# Single replacements in a minibinder against a Clostridioides difficile integrase-like domain

The target is the N-terminal phage integrase SAM-like domain-containing protein from Clostridioides difficile.

Target sequence: MKEYENTGIMFDECEMNLAEYLDFWFNKYVILNCKYNTQESYRIHIQTHIKPALGHYKLKSLTPATLQNFINAKFRSNYSQSTLEVIRAILKKL

Starting binder: MMTEKQRKLLRKMFKSEIRNMENEESREYALEYFSKQSDNELFLIFAHLTFELLNGNDEEIEEFEKAIKDEEFKKAFIKVVREVLKEEKQ

The predicted pose of the binder on its target:
Amino acid sequence: MKEYENTGIMFDECEMNLAEYLDFWFNKYVILNCKYNTQESYRIHIQTHIKPALGHYKLKSLTPATLQNFINAKFRSNYSQSTLEVIRAILKKL
Amino acid sequence: MMTEKQRKLLRKMFKSEIRNMENEESREYALEYFSKQSDNELFLIFAHLTFELLNGNDEEIEEFEKAIKDEEFKKAFIKVVREVLKEEKQ
Repeated sequence: MKEYENTGIMFDECEMNLAEYLDFWFNKYVILNCKYNTQESYRIHIQTHIKPALGHYKLKSLTPATLQNFINAKFRSNYSQSTLEVIRAILKKL
Repeated sequence: MMTEKQRKLLRKMFKSEIRNMENEESREYALEYFSKQSDNELFLIFAHLTFELLNGNDEEIEEFEKAIKDEEFKKAFIKVVREVLKEEKQ
């Protein structure tokens, strides 16, 4: 998890949940740095898999164990390796 | 037009995904998250999920691809999703 320098009280990353962080990250970085097809792939995987299951967690509450448990659950549901790799790529940005 | 076979399959798939959430807190959050989506967004999310879960079943994928082009099927699909979400909240 990245720490941000805060020169004012614009937002508190420790109180931000994952859903809010993913929206910030998508609009700040993905839109500016990724090609359209990658943007759409990240968007749908966030909407379908990551936000529903993990969006409620506060960023400070996310641990490697929590993330691994989520990935393991998706593996047990027989999602393709391609789907899992996109999910892993997004989660690495945390 | 959605067949009864298609309806039963979709309901089973969606209930299984919701019930396979890691814990009760995640399940409750997912139900609220999906319930708040517009009909268009809900269709995109659950159609994508359906394609992912049908992976490797080329005949079923082709059948679903044809079905989602029909507006009456899309309306029935969204209705199935909303029904499952409501049932799983209880």

All structures and binding effects described here were computed, and none were measured.

## 1. S26L

Binder S26, in helix 2, hydrogen-bonded to the backbone of target A53. With leucine there, predicted affinity was much lower. The binder could no longer be placed reliably on the target. Leucine lacks the hydroxyl and may have been too bulky so near the target's backbone.

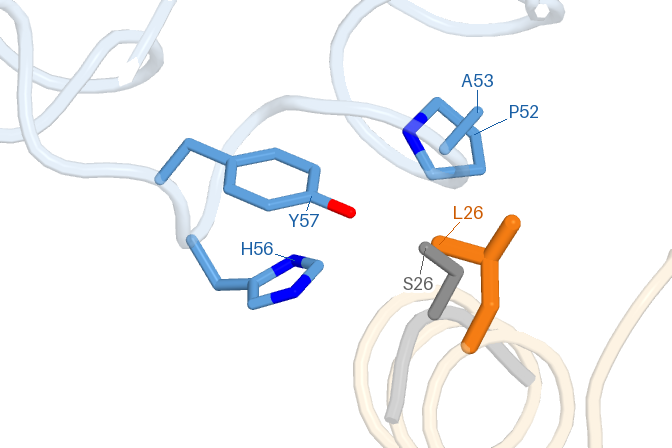
S26L near target A53 and H56, with the old side chain gray, the new one orange and target residues blue. These views use one predicted model apiece and draw its polar contacts as dashes; the discussion ignores those that don't recur across predictions.

## 2. E17Q

In helix 1, binder E17 packed against target Y79 and hydrogen-bonded to it. Predicted affinity came out lower for the glutamine variant. Both interactions survived, so the likely cost was losing the negative charge near target K74.

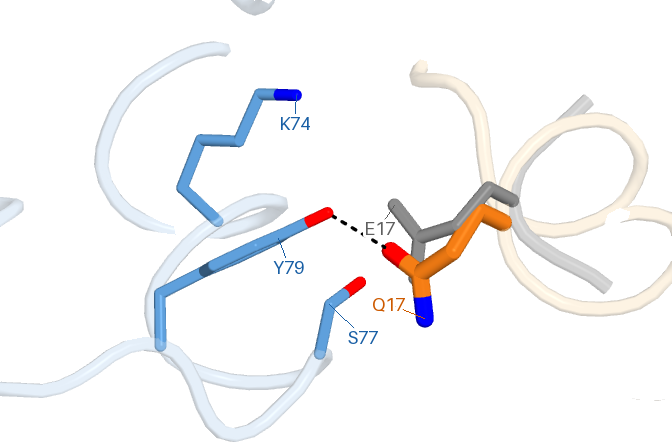
E17Q with target K74, S77 and Y79.

## 3. E52K

Binder E52, in helix 3, hydrogen-bonded to target H49 and T83 and lay against H49 and Y79. Reversing its charge gave much lower predicted affinity. Lysine retained only the Y79 contact, and new hydrogen bonds elsewhere did not compensate. This polar site probably favored a hydrogen-bond acceptor, which lysine's side chain is not.

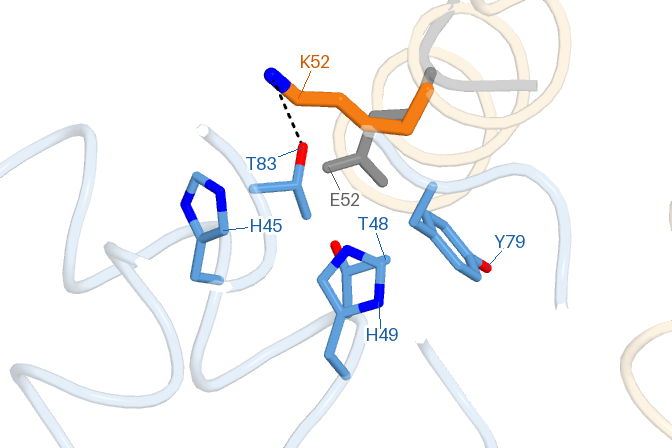
E52K with target H45, H49, Y79 and T83.

## 4. E41D

Binder E41, also in helix 3, had no persistent contact with the target. Shortening it left predicted affinity about the same. Aspartate made no lasting contact either, as might be expected outside the interface. The starting binder remained the parent sequence.

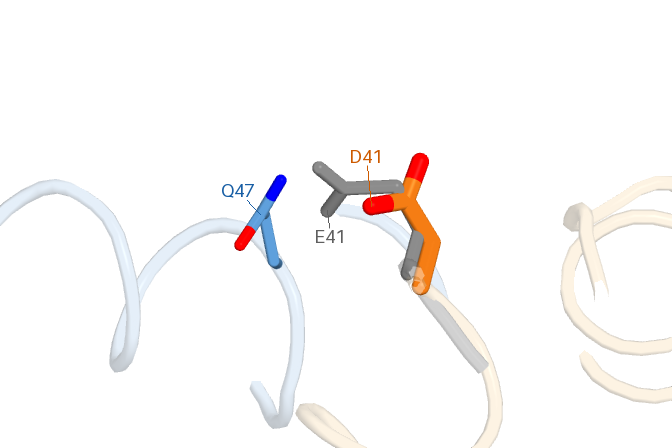
E41D and target Q47.

## 5. E52M

This replacement put methionine in place of the binder glutamate bonded to target H49 and T83. Predicted affinity was lower. Methionine rested against target H45, H49 and Y79 without hydrogen-bonding, and binder Y33 and H48 each lost an interaction. Nonpolar packing apparently could not substitute for the carboxylate.

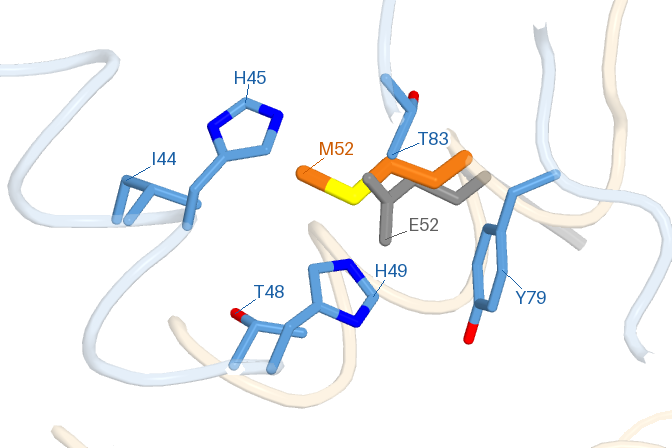
E52M among target H45, H49, Y79 and T83.

## 6. N55E

Binder N55, in the loop after helix 3, only grazed target S80. Glutamate gave higher predicted affinity, and N55E entered the parent sequence. The longer side chain hydrogen-bonded to S80, plausibly explaining the gain. Elsewhere, binder N20 bonded to target S77 and binder E52 settled against target T83, while binder S26 lost its bond to target A53.

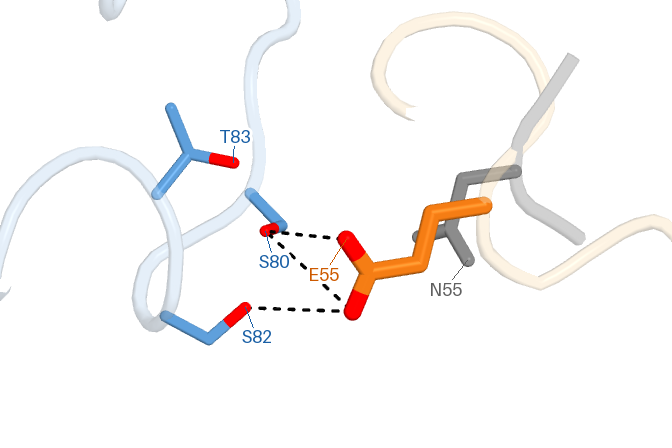
N55E with target S80, S82 and T83.

## 7. E52Y

In the new parent sequence, binder E52 hydrogen-bonded to target H45, H49 and T83. The tyrosine variant had much lower predicted affinity. Its ring touched target I44, H45, T48, H49 and Y79, but of those hydrogen bonds it kept only the one to H45. Like lysine and methionine, it lost the bonds to H49 and T83, suggesting that these mattered more than added surface.

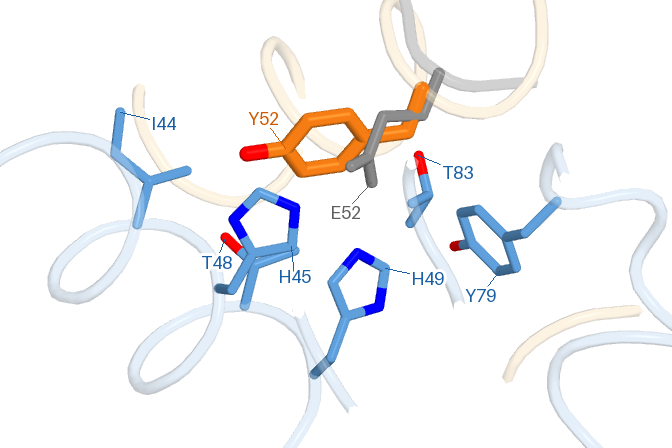
E52Y among target I44, H45, T48, H49, Y79 and T83.

## 8. E17D

Binder E17 now formed a salt bridge with target K74 alongside its Y79 interactions. Predicted affinity was higher with aspartate, so E17D joined N55E in the parent sequence. Aspartate preserved those contacts and added a hydrogen bond to target S77, while binder N20 engaged target R76. Unlike glutamine, it kept the charge, and its shorter reach may have let helix 1 fit more snugly.

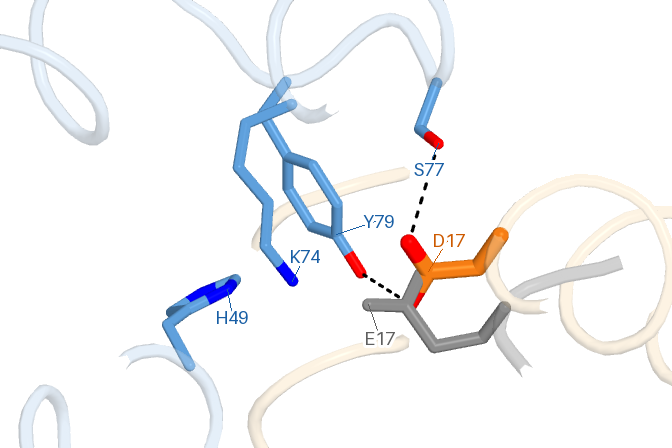
E17D with target K74, S77 and Y79.

## 9. N20G

Binder N20, in helix 1, hydrogen-bonded to target R76 and S77 and leaned on R76. Removing its side chain hardly changed predicted affinity, and the parent sequence stayed. Glycine merely brushed target A73 and S77, and binder D17 lost its S77 bond. These polar contacts may have contributed little, since water can supply similar hydrogen bonds.

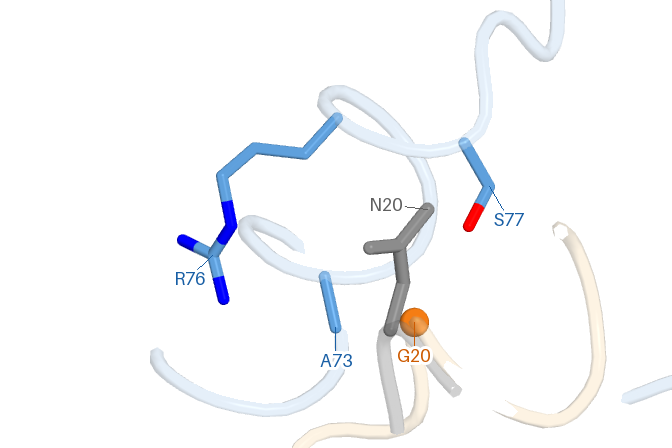
N20G with target A73, R76 and S77.

## 10. L53F

Binder L53, in helix 3, sat against target Y79. Much lower predicted affinity followed its replacement with phenylalanine. The ring made only glancing contact with target S77 and Y79, and binder N20 lost part of its hold on target R76. The larger, rigid side chain probably did not fit.

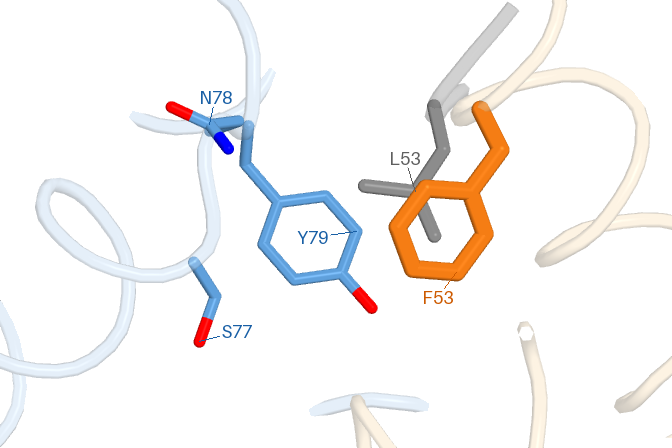
L53F beside target S77, N78 and Y79.

## 11. Y33N

The ring of binder Y33, in helix 2, covered target K51 and P52. For asparagine, predicted affinity was lower. It scarcely reached P52, so the likely cause was lost nonpolar contact with the proline ring and lysine chain.

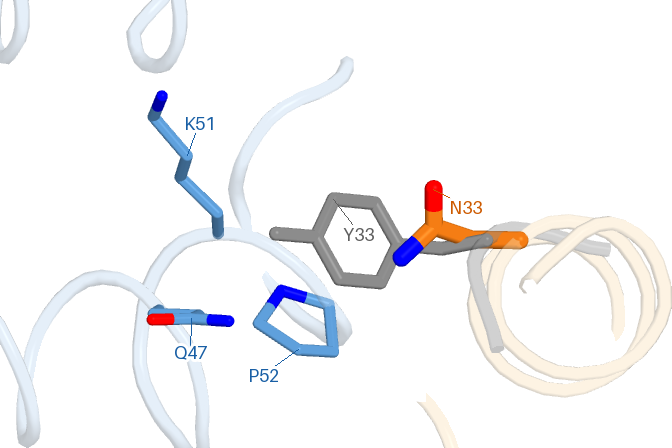
Y33N with target Q47, K51 and P52.

## 12. N20Q

This replacement lengthened binder N20, which contacted target R76 and S77. Predicted affinity was essentially unchanged, and the parent sequence was kept. Glutamine retained only hydrogen bonding to R76. Together with the glycine variant, this suggested a tolerant position.

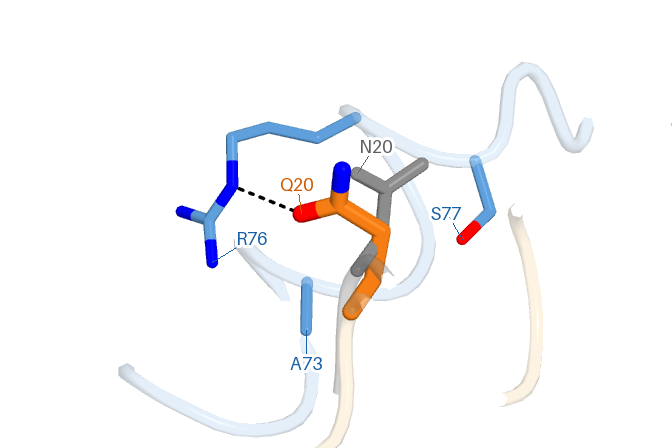
N20Q with target A73, R76 and S77.

## 13. L53V

Valine replaced the binder leucine resting on target Y79. The variant had similar predicted affinity and was not carried forward. Valine still packed against Y79, while contacts elsewhere were both gained and lost. The site seemed to accept a smaller aliphatic residue more readily than an aromatic one.

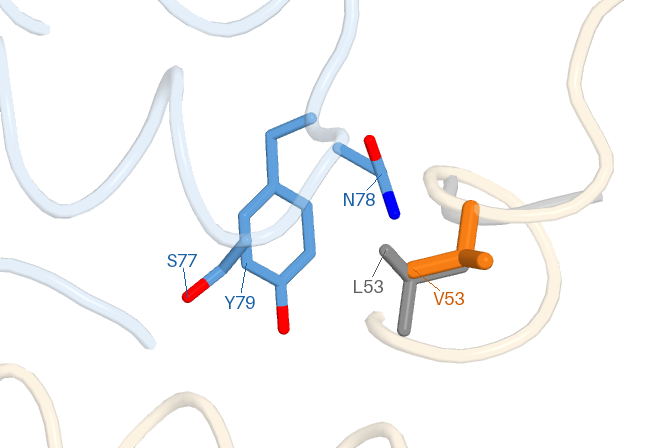
L53V beside target S77, N78 and Y79.

## 14. A30I

Binder A30, in helix 2, lay against target P52, with a hydrogen bond between their backbones. Isoleucine made predicted affinity much lower. It touched target P52 and A53, but the backbone bond disappeared, and binder D17 lost its contacts with target S77 and Y79. The branched side chain probably wedged the proteins apart, disturbing helix 1 as well.

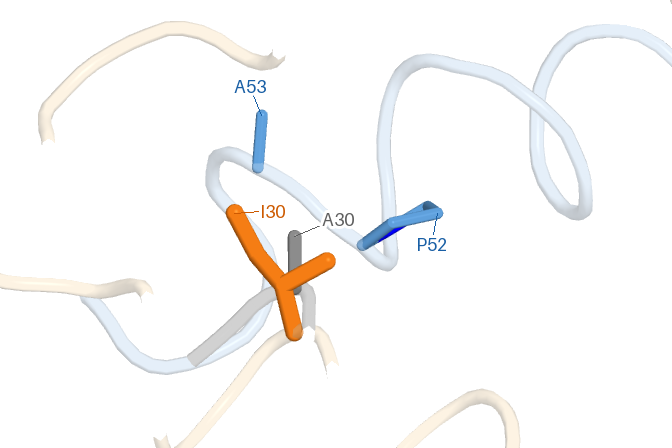
A30I against target P52 and A53.

## 15. E25D

Binder E25, in helix 2, rested on target H56. No clear change in predicted affinity came with aspartate, which was not adopted. It nearly lost touch with H56, implying that this contact mattered little.

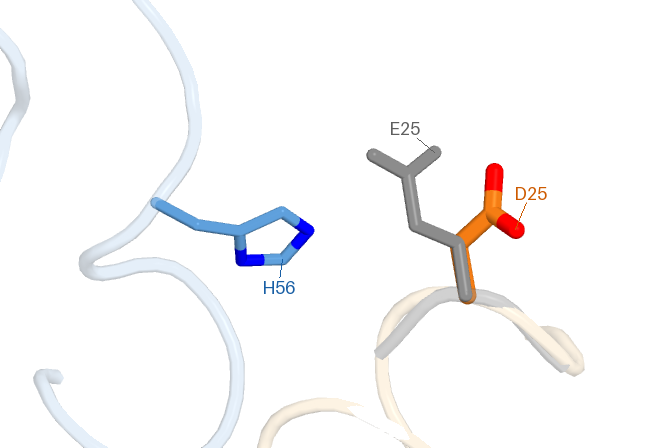
E25D and target H56.

## 16. I45L

Binder I45, in helix 3, packed against target Q47 and T48. Leucine yielded higher predicted affinity, and I45L was added to the parent sequence. It touched the same residues, so the contacts did not explain the gain. Leucine's greater preference for helices or a subtly better fit may have helped.

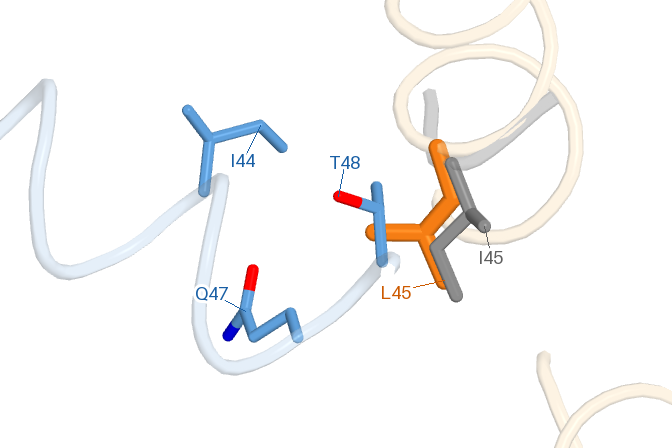
I45L with target I44, Q47 and T48.

## 17. M13I

Binder M13, in helix 1, made no consistent target contact. Predicted affinity stayed about level with isoleucine, leaving the parent sequence as it was. Isoleucine also stayed clear of the target, and a new contact between binder L53 and target N78 brought no evident benefit.

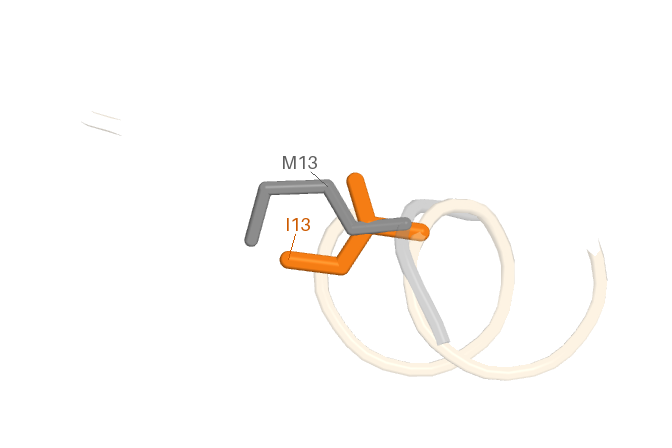
M13I, with no target residue close enough to draw.

## 18. S16N

Binder S16, in helix 1, lightly touched target S77. The asparagine variant roughly matched the parent sequence in predicted affinity and was not kept. It only skimmed target R76, S77 and N78, suggesting a peripheral position.

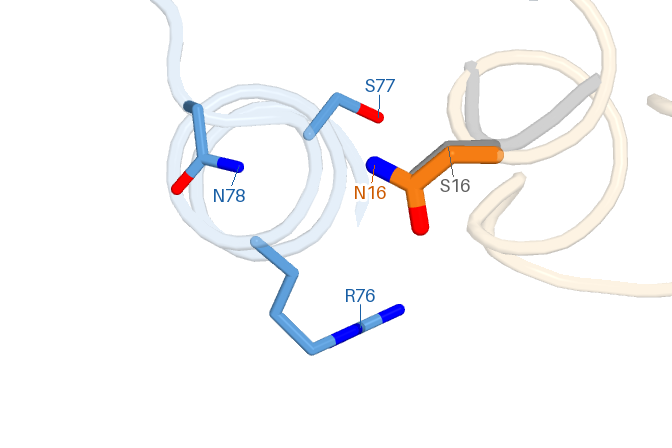
S16N with target R76, S77 and N78.

## The best design and what the target favors

The best design carried E17D+I45L+N55E. Its predicted affinity was much higher than the starting binder's, and its interface was modelled with confidence.

Final binder: MMTEKQRKLLRKMFKSDIRNMENEESREYALEYFSKQSDNELFLLFAHLTFELLEGNDEEIEEFEKAIKDEEFKKAFIKVVREVLKEEKQ

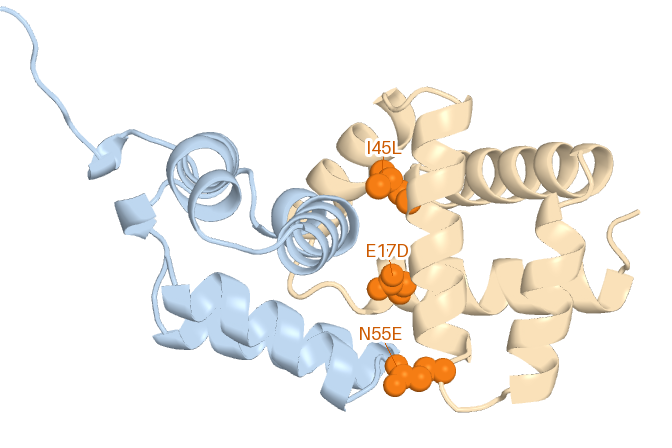
The final complex, with the target pale blue, the binder pale orange and the side chains at 17, 45 and 55 as orange spheres.

The predictions favored acidic side chains at three binder positions: aspartate at 17 for target K74, S77 and Y79, glutamate at 52 for target H45, H49 and T83, and glutamate at 55 for target S80. Removing the negative charge at 17 or 52 lowered predicted affinity in every variant tried.

Against target K51, P52 and A53, they favored small residues at binder 26 and 30 and the broad tyrosine ring at 33. Binder Y29 and F34 also covered target P52, though neither was varied. Aliphatic side chains suited helix 3: leucine at 45 against target Q47 and T48, and leucine or valine at 53 against target Y79.

Binder positions 13, 16, 20, 25 and 41 tolerated the replacements tried. The predictions argued against extra bulk at 26, 30 and 53, a small polar residue at 33, and trading the hydrogen bonds at 52 for more packing.